Scientist: The target is the XisI protein from Cuspidothrix issatschenkoi, with this sequence: MDRIETYRNMIRNALKSYLDISYANANIRNRAAFDSESDQYLIISEGWAEKKHLHSCLIHIEIINGKVWIQCDNTEYGVANELMQSGIPKEDIVLGFHEPNVRQYTGFAVA

The starting minibinder is: SKVEEMKEILEKLTALAKESFKNGQPDYQILNQFRYIYQDLEEDGDEDEAVKELKEYARDFLEELRRRIKELKEKANQ

All structures and effects here are computed, not measured by experiment.

In the first step, the binder's Y28 in helix 2 lies against the target's N74, T75 and E76. What's the verdict on Y28F?

Colleague: Neutral. Predicted binding is about the same, so we keep the starting design. Phenylalanine covers the same loop residues, suggesting that the hydroxyl is dispensable.

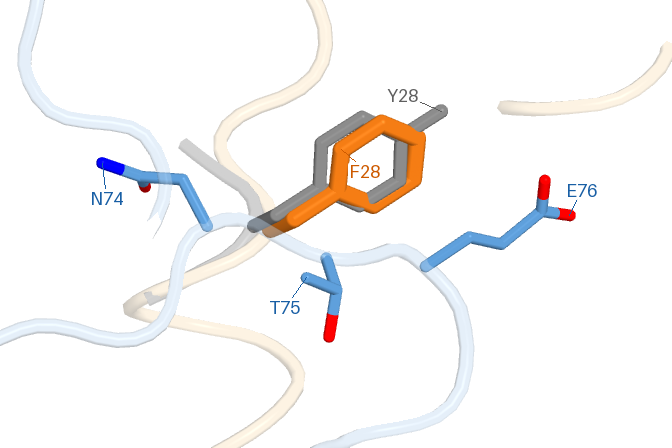
Y28F beside target N74, T75 and E76, with the old side chain gray, the new one orange and target residues blue. Throughout, dashed lines are the polar contacts of just the one model drawn; the text follows the consensus of the predictions, so the two can differ.

Scientist: The binder's N77, near the end of helix 3, hydrogen-bonds through its backbone to target N25. Does N77I improve binding, or is it a liability?

Colleague: It improves predicted binding and becomes the current lead. Isoleucine rests against target Y23, probably gaining from nonpolar contact with the ring, although contacts shift elsewhere too.

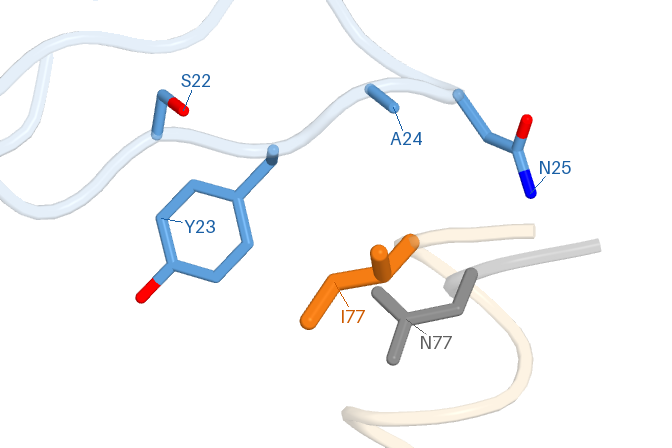
N77I near target Y23 and N25, with the old binder laid onto the new pose.

Scientist: The binder's M6 in helix 1 touches target Y105, and its Y36 in helix 2 sits among target A80, N81, L95, F97, T106 and F108. Would M6S with Y36E hurt how it sticks?

Colleague: Yes, it's predicted to hurt badly, and no reliable bound arrangement emerges. A charge in that largely hydrophobic patch is plausibly costly, but so is shortening the methionine, and we can't separate the two.

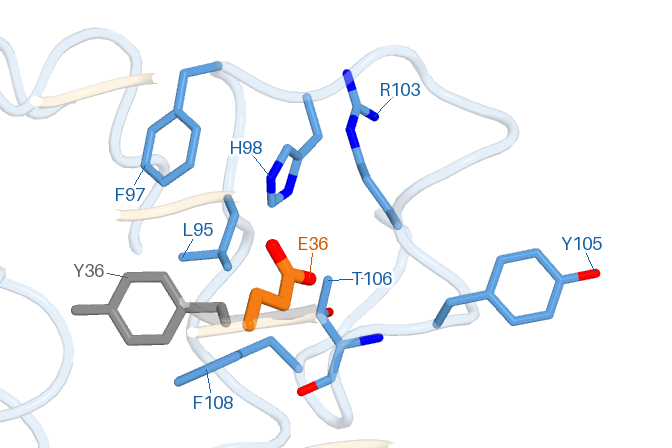
Y36E near target L95, F97 and F108, with the variant laid onto the earlier design's pose.

Scientist: The binder's A76 in helix 3 has no consistent contact with the target. Say whether A76N raises binding.

Colleague: It doesn't; it lowers it in the prediction. Asparagine finds no partner either, while the neighboring I77 loses target Y23. Asparagine suits helices less than alanine does, which may unsettle this end.

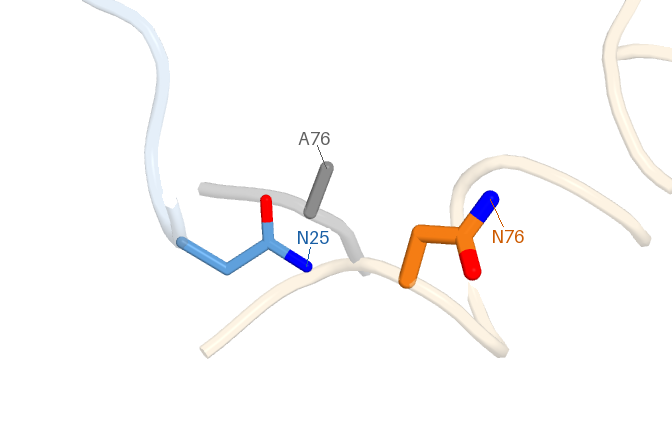
A76N near target N25.

Scientist: The binder's K73, also in helix 3, has no lasting target contact in the current lead. Does K73R do anything to binding at all?

Colleague: Not really, it's predicted to be neutral, so lysine stays. Arginine keeps the charge and only grazes target N74, apparently too little to matter.

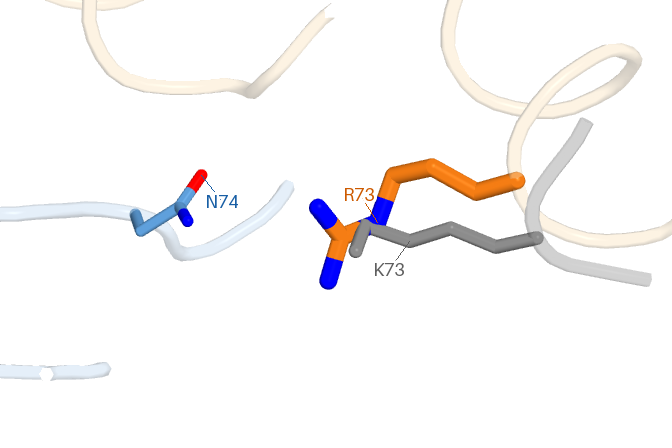
K73R near target N74, with the old binder laid onto the new pose.

Scientist: The binder's I9 in helix 1 meets target V102 and Y105, and its I77 meets target Y23. What's the verdict on I9V with I77A?

Colleague: Unfavourable, with weaker predicted binding. Valine keeps target V102 but loses Y105, and alanine trades Y23 for a backbone hydrogen bond to target N25. Both replacements shed nonpolar contact, so either could be responsible.

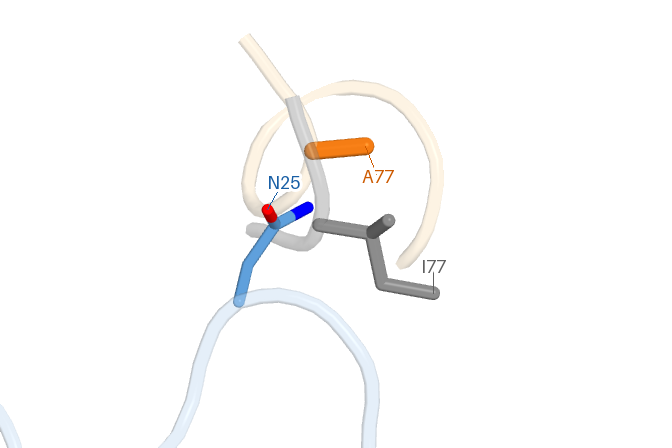
I77A near target N25, with the old binder laid onto the new pose.

Scientist: The binder's Q29 in helix 2 touches target C72, and its backbone hydrogen-bonds to target N74. Does Q29F improve binding, or is it a liability?

Colleague: It's a predicted liability. Phenylalanine keeps the backbone bond and contacts target F97 instead of C72. A rigid ring may suit this spot less than a flexible amide, which can hydrogen-bond to nearby backbone.

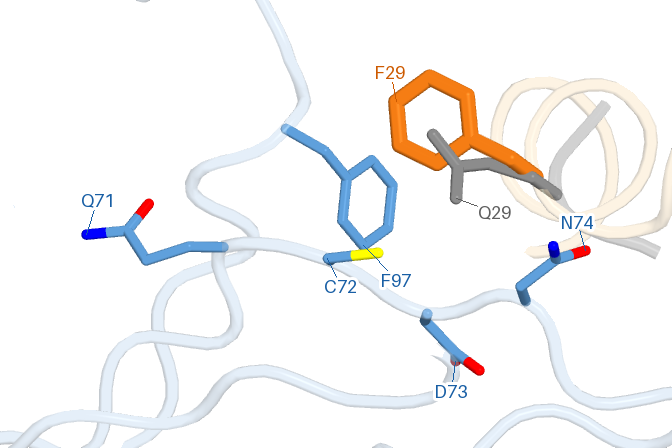
Q29F near target C72, D73, N74 and F97.

Scientist: The binder's Y28 lies along target N74 to E76, with a backbone bond to N74, and its L31 just brushes target E76. Would Y28F with L31D hurt?

Colleague: Yes, the predicted loss is large, though the contacts hardly change. Y28F alone was neutral in the starting design, so suspicion falls on L31D. It puts a negative charge near target E76, and aspartate is also a poor helix former.

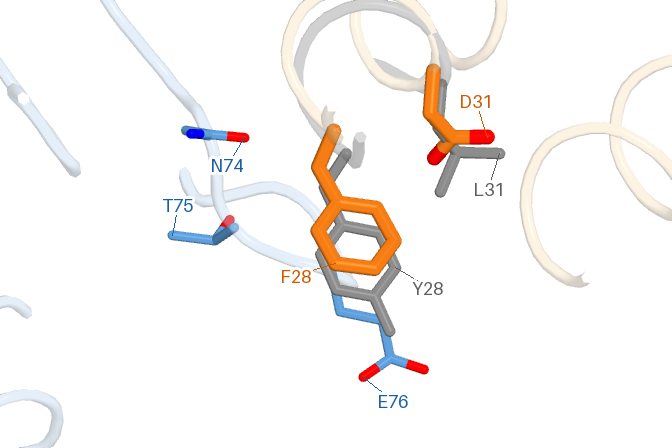
Y28F and L31D beside target N74, T75 and E76.

Scientist: The binder's I37 in helix 2 nestles against target H98 and V102. Say whether I37T raises binding.

Colleague: It doesn't; predicted binding falls sharply. Threonine hydrogen-bonds to target H98 but loses V102, and the binder's Q33 loses its backbone bond to H98. The new bond apparently can't replace the hydrophobic contact.

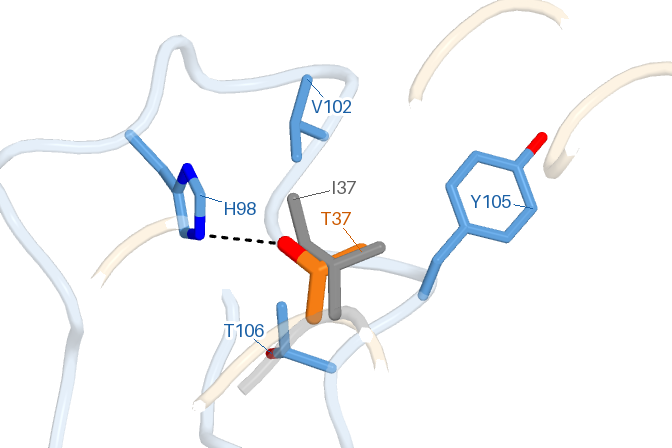
I37T near target H98, V102, Y105 and T106.

Scientist: The binder's D40, a turn further along, touches target Y105 and T106. Does D40N do anything to binding at all?

Colleague: Yes, it strengthens predicted binding, and it joins N77I in the current lead. Asparagine keeps both contacts and adds a hydrogen bond to the backbone of target Y105. The likely reason is that its amide can donate to a carbonyl, which a charged aspartate cannot.

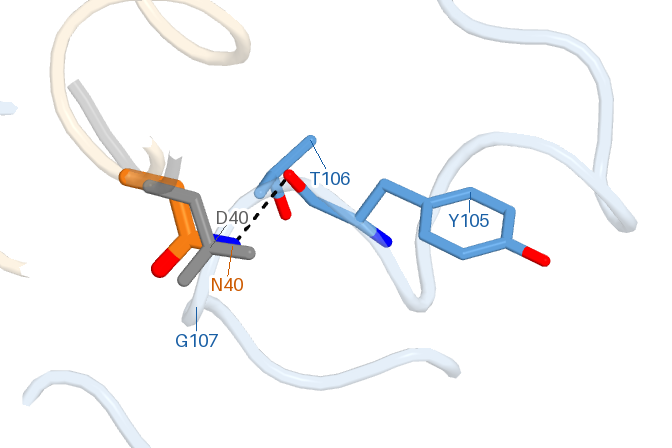
D40N beside target Y105, T106 and G107.

Scientist: The binder's Y28 still covers target N74 to E76 and bonds to N74 through its backbone. What's the verdict on Y28W?

Colleague: Unfavourable, with weaker binding expected. Tryptophan covers the same residues, but the backbone bond goes, as does the contact between binder D27 and target N74. In these surroundings, the larger ring may shift how the helix sits.

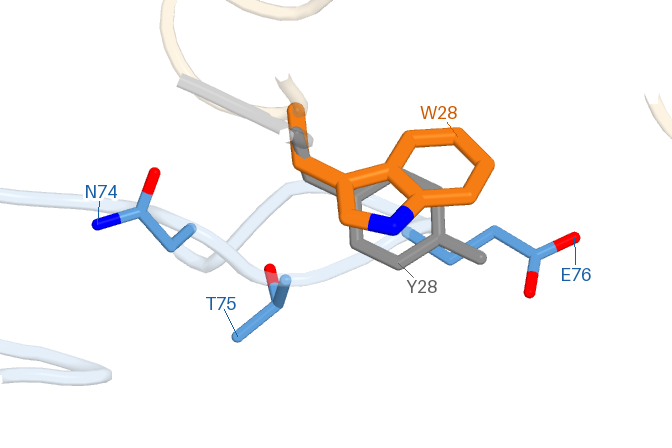
Y28W beside target N74, T75 and E76.

Scientist: The binder's Q29 now touches target C72 and hydrogen-bonds to target D73's backbone, besides its own backbone bond to target N74. Does Q29E improve binding, or is it a liability?

Colleague: It's a liability in the prediction. Only the bond to N74 survives. Glutamate lacks the amide's donor and brings a negative charge close to target D73, both plausible costs.

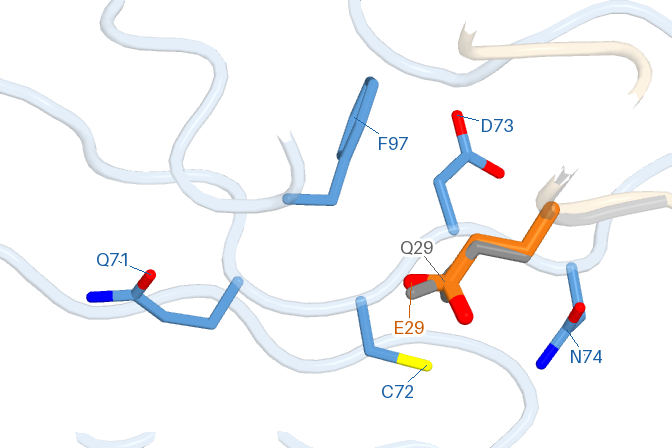
Q29E near target C72, D73, N74 and F97.

Scientist: The binder's Y36 hydrogen-bonds to the backbone of target A80 and fits against target A80, L95, F97 and F108. Would Y36W hurt?

Colleague: Yes, it's predicted to hurt. Tryptophan reaches target N81 but loses F97 and the hydrogen bond, and binder Q39 stops bonding to N81. The patch seems to favor tyrosine's shape and hydroxyl over extra bulk.

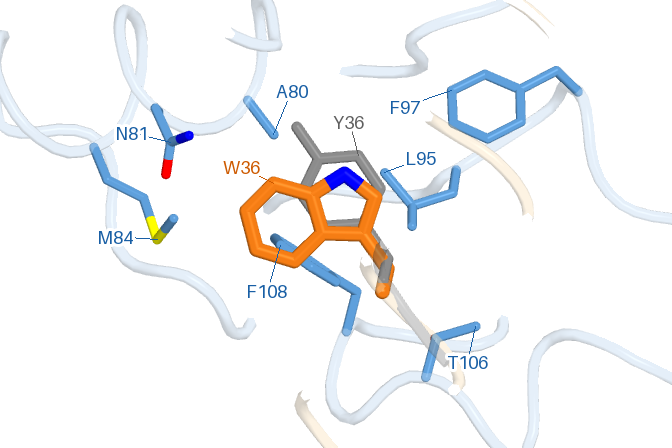
Y36W among target A80, N81, L95, F97 and F108.

Scientist: The binder's K2 in helix 1 leans on target Y105, and its Q29 engages target C72, D73 and N74. Say whether K2Y with Q29E raises binding.

Colleague: It doesn't; it lowers predicted binding greatly. Tyrosine still touches Y105, while glutamate again keeps only the bond to N74. The drop exceeds that for Q29E alone, suggesting that K2Y adds a cost.

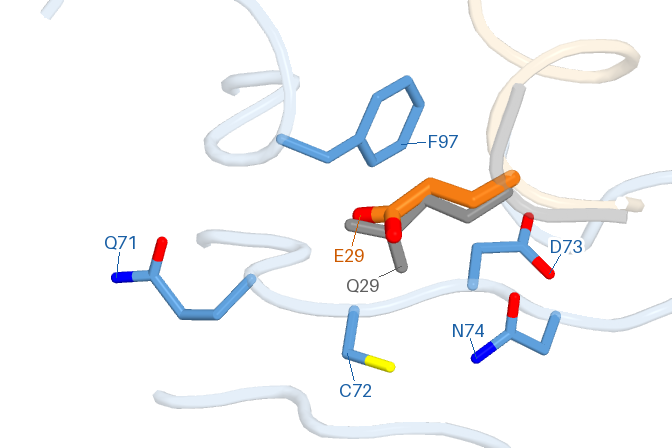
Q29E near target C72, D73, N74 and F97.

Scientist: Take the binder's K2 by itself, then, resting on target Y105. Does K2Y do anything to binding at all?

Colleague: Yes, it weakens predicted binding, though less than the pair does. The new ring still meets Y105, but binder I37 no longer does. The contacts offer no clear reason why lysine fares better.

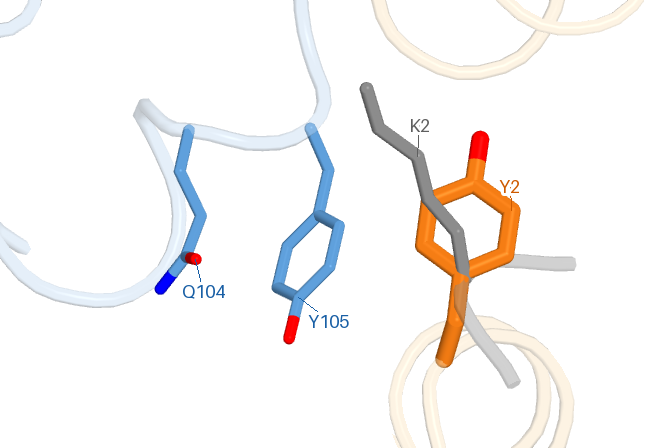
K2Y near target Q104 and Y105.

Scientist: The binder's R66 in helix 3 touches target E76 and Y77, forming a salt bridge with E76. What's the verdict on R66E?

Colleague: Unfavourable, with weaker computed binding. Glutamate holds neither contact, presumably because reversing the charge turns attraction into repulsion. Binder K73 pairs with target E76 instead, but that doesn't make up the loss.

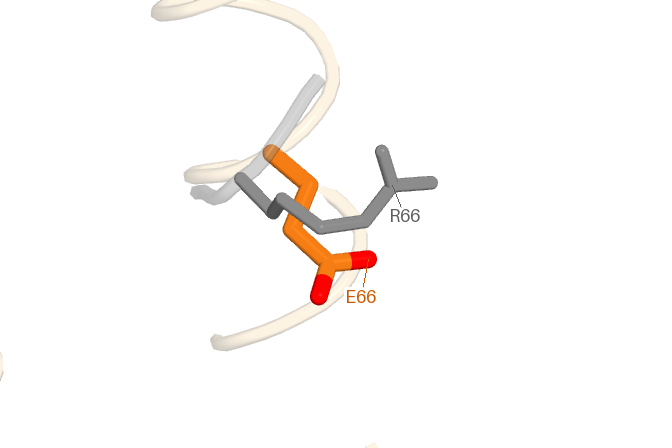
R66E, with the old binder laid onto the new pose and no target residue close enough to draw.

Scientist: The binder's I37 now lies against target Y105. Does I37N improve binding, or is it a liability?

Colleague: It's a severe predicted liability. Asparagine only skims target H98, V102, Y105 and T106. Together with the threonine result, this suggests the position needs a nonpolar side chain.

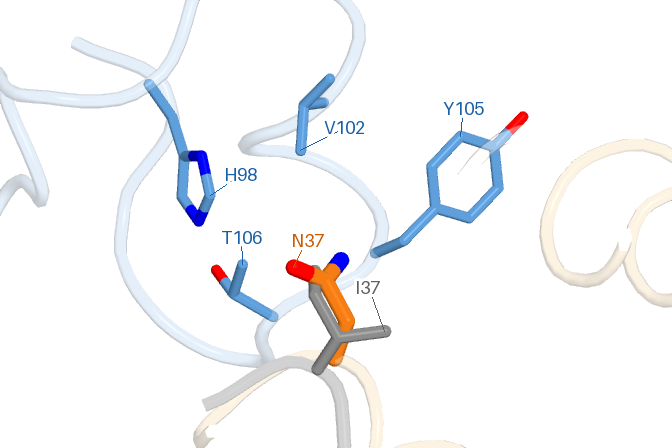
I37N near target H98, V102, Y105 and T106.

Scientist: The binder's I77 contacts the target's Y23 and I28. Would I77R hurt?

Colleague: Yes, it's expected to weaken binding. Arginine settles against nothing on the target. As with asparagine and alanine here, the contact with Y23 is missing, which points to a preference for a sizeable hydrophobic side chain.

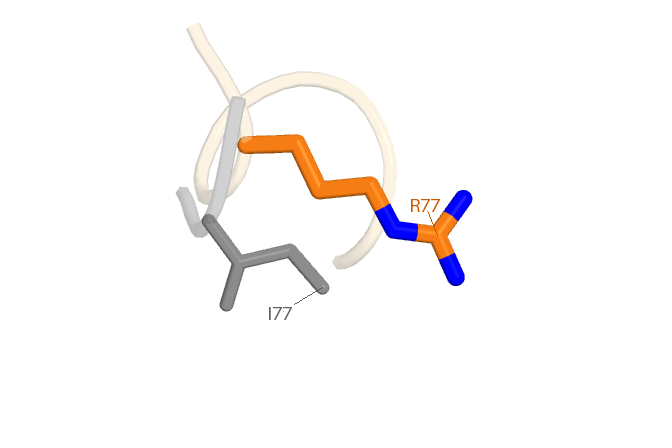
I77R, with the old binder laid onto the new pose and no target residue close enough to draw.

Scientist: The binder's Y28 lines target N74 to E76, and its Q33 in helix 2 touches target F97 and H98, with backbone-involving hydrogen bonds to both. Say whether Y28W with Q33T raises binding.

Colleague: It does in the prediction, and both replacements enter the current lead. Tryptophan covers the same loop, threonine touches and hydrogen-bonds to target H98, and binder Q29 gains contact with target D73 and F97. Y28W alone was unfavourable, so Q33T makes the difference when tryptophan is present. Perhaps the shorter side chain lets the helix settle differently, but Q33T is untested alone.

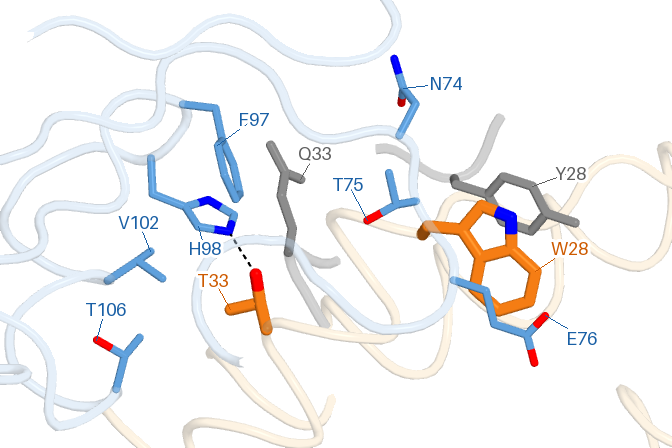
Y28W and Q33T near target N74, T75, E76, F97 and H98.

Scientist: Which design is best overall?

Colleague: This one, carrying Y28W, Q33T, D40N and N77I. It has a confidently modelled interface and is predicted to bind far better than the start.

Its sequence is: SKVEEMKEILEKLTALAKESFKNGQPDWQILNTFRYIYQNLEEDGDEDEAVKELKEYARDFLEELRRRIKELKEKAIQ

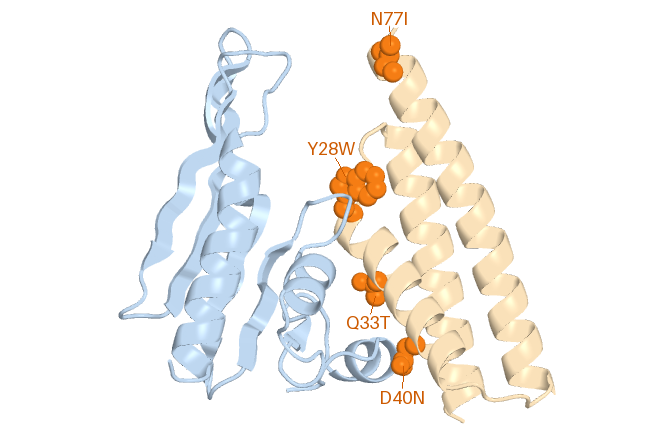
The final complex, with the target pale blue, the binder pale orange and side chains that differ from the start as orange spheres.

Scientist: So what does this target want from a binder?

Colleague: The predictions favor an interface carried by the binder's helix 2. They prefer tyrosine at 36 against target A80, L95 and F108, and nonpolar isoleucine at 37 near target Y105. Neutral amides at 29 and 40 suit the backbone of target D73 and Y105. An aromatic ring at 28 covers the target's N74 to E76 loop, with tryptophan favored only alongside T33, which bonds to target H98.

Around that core, binder K2, E5, M6 and I9 gather on target Y105, while binder E43 and K73 pair with target K90 and E76. The predictions also favor keeping the binder's R66, A76 and I77, though none holds a steady target contact in the final model.

They disfavor polar side chains at binder position 37, acidic ones at 29, 66 and probably 31, and added aromatic bulk at 2, 29 or 36.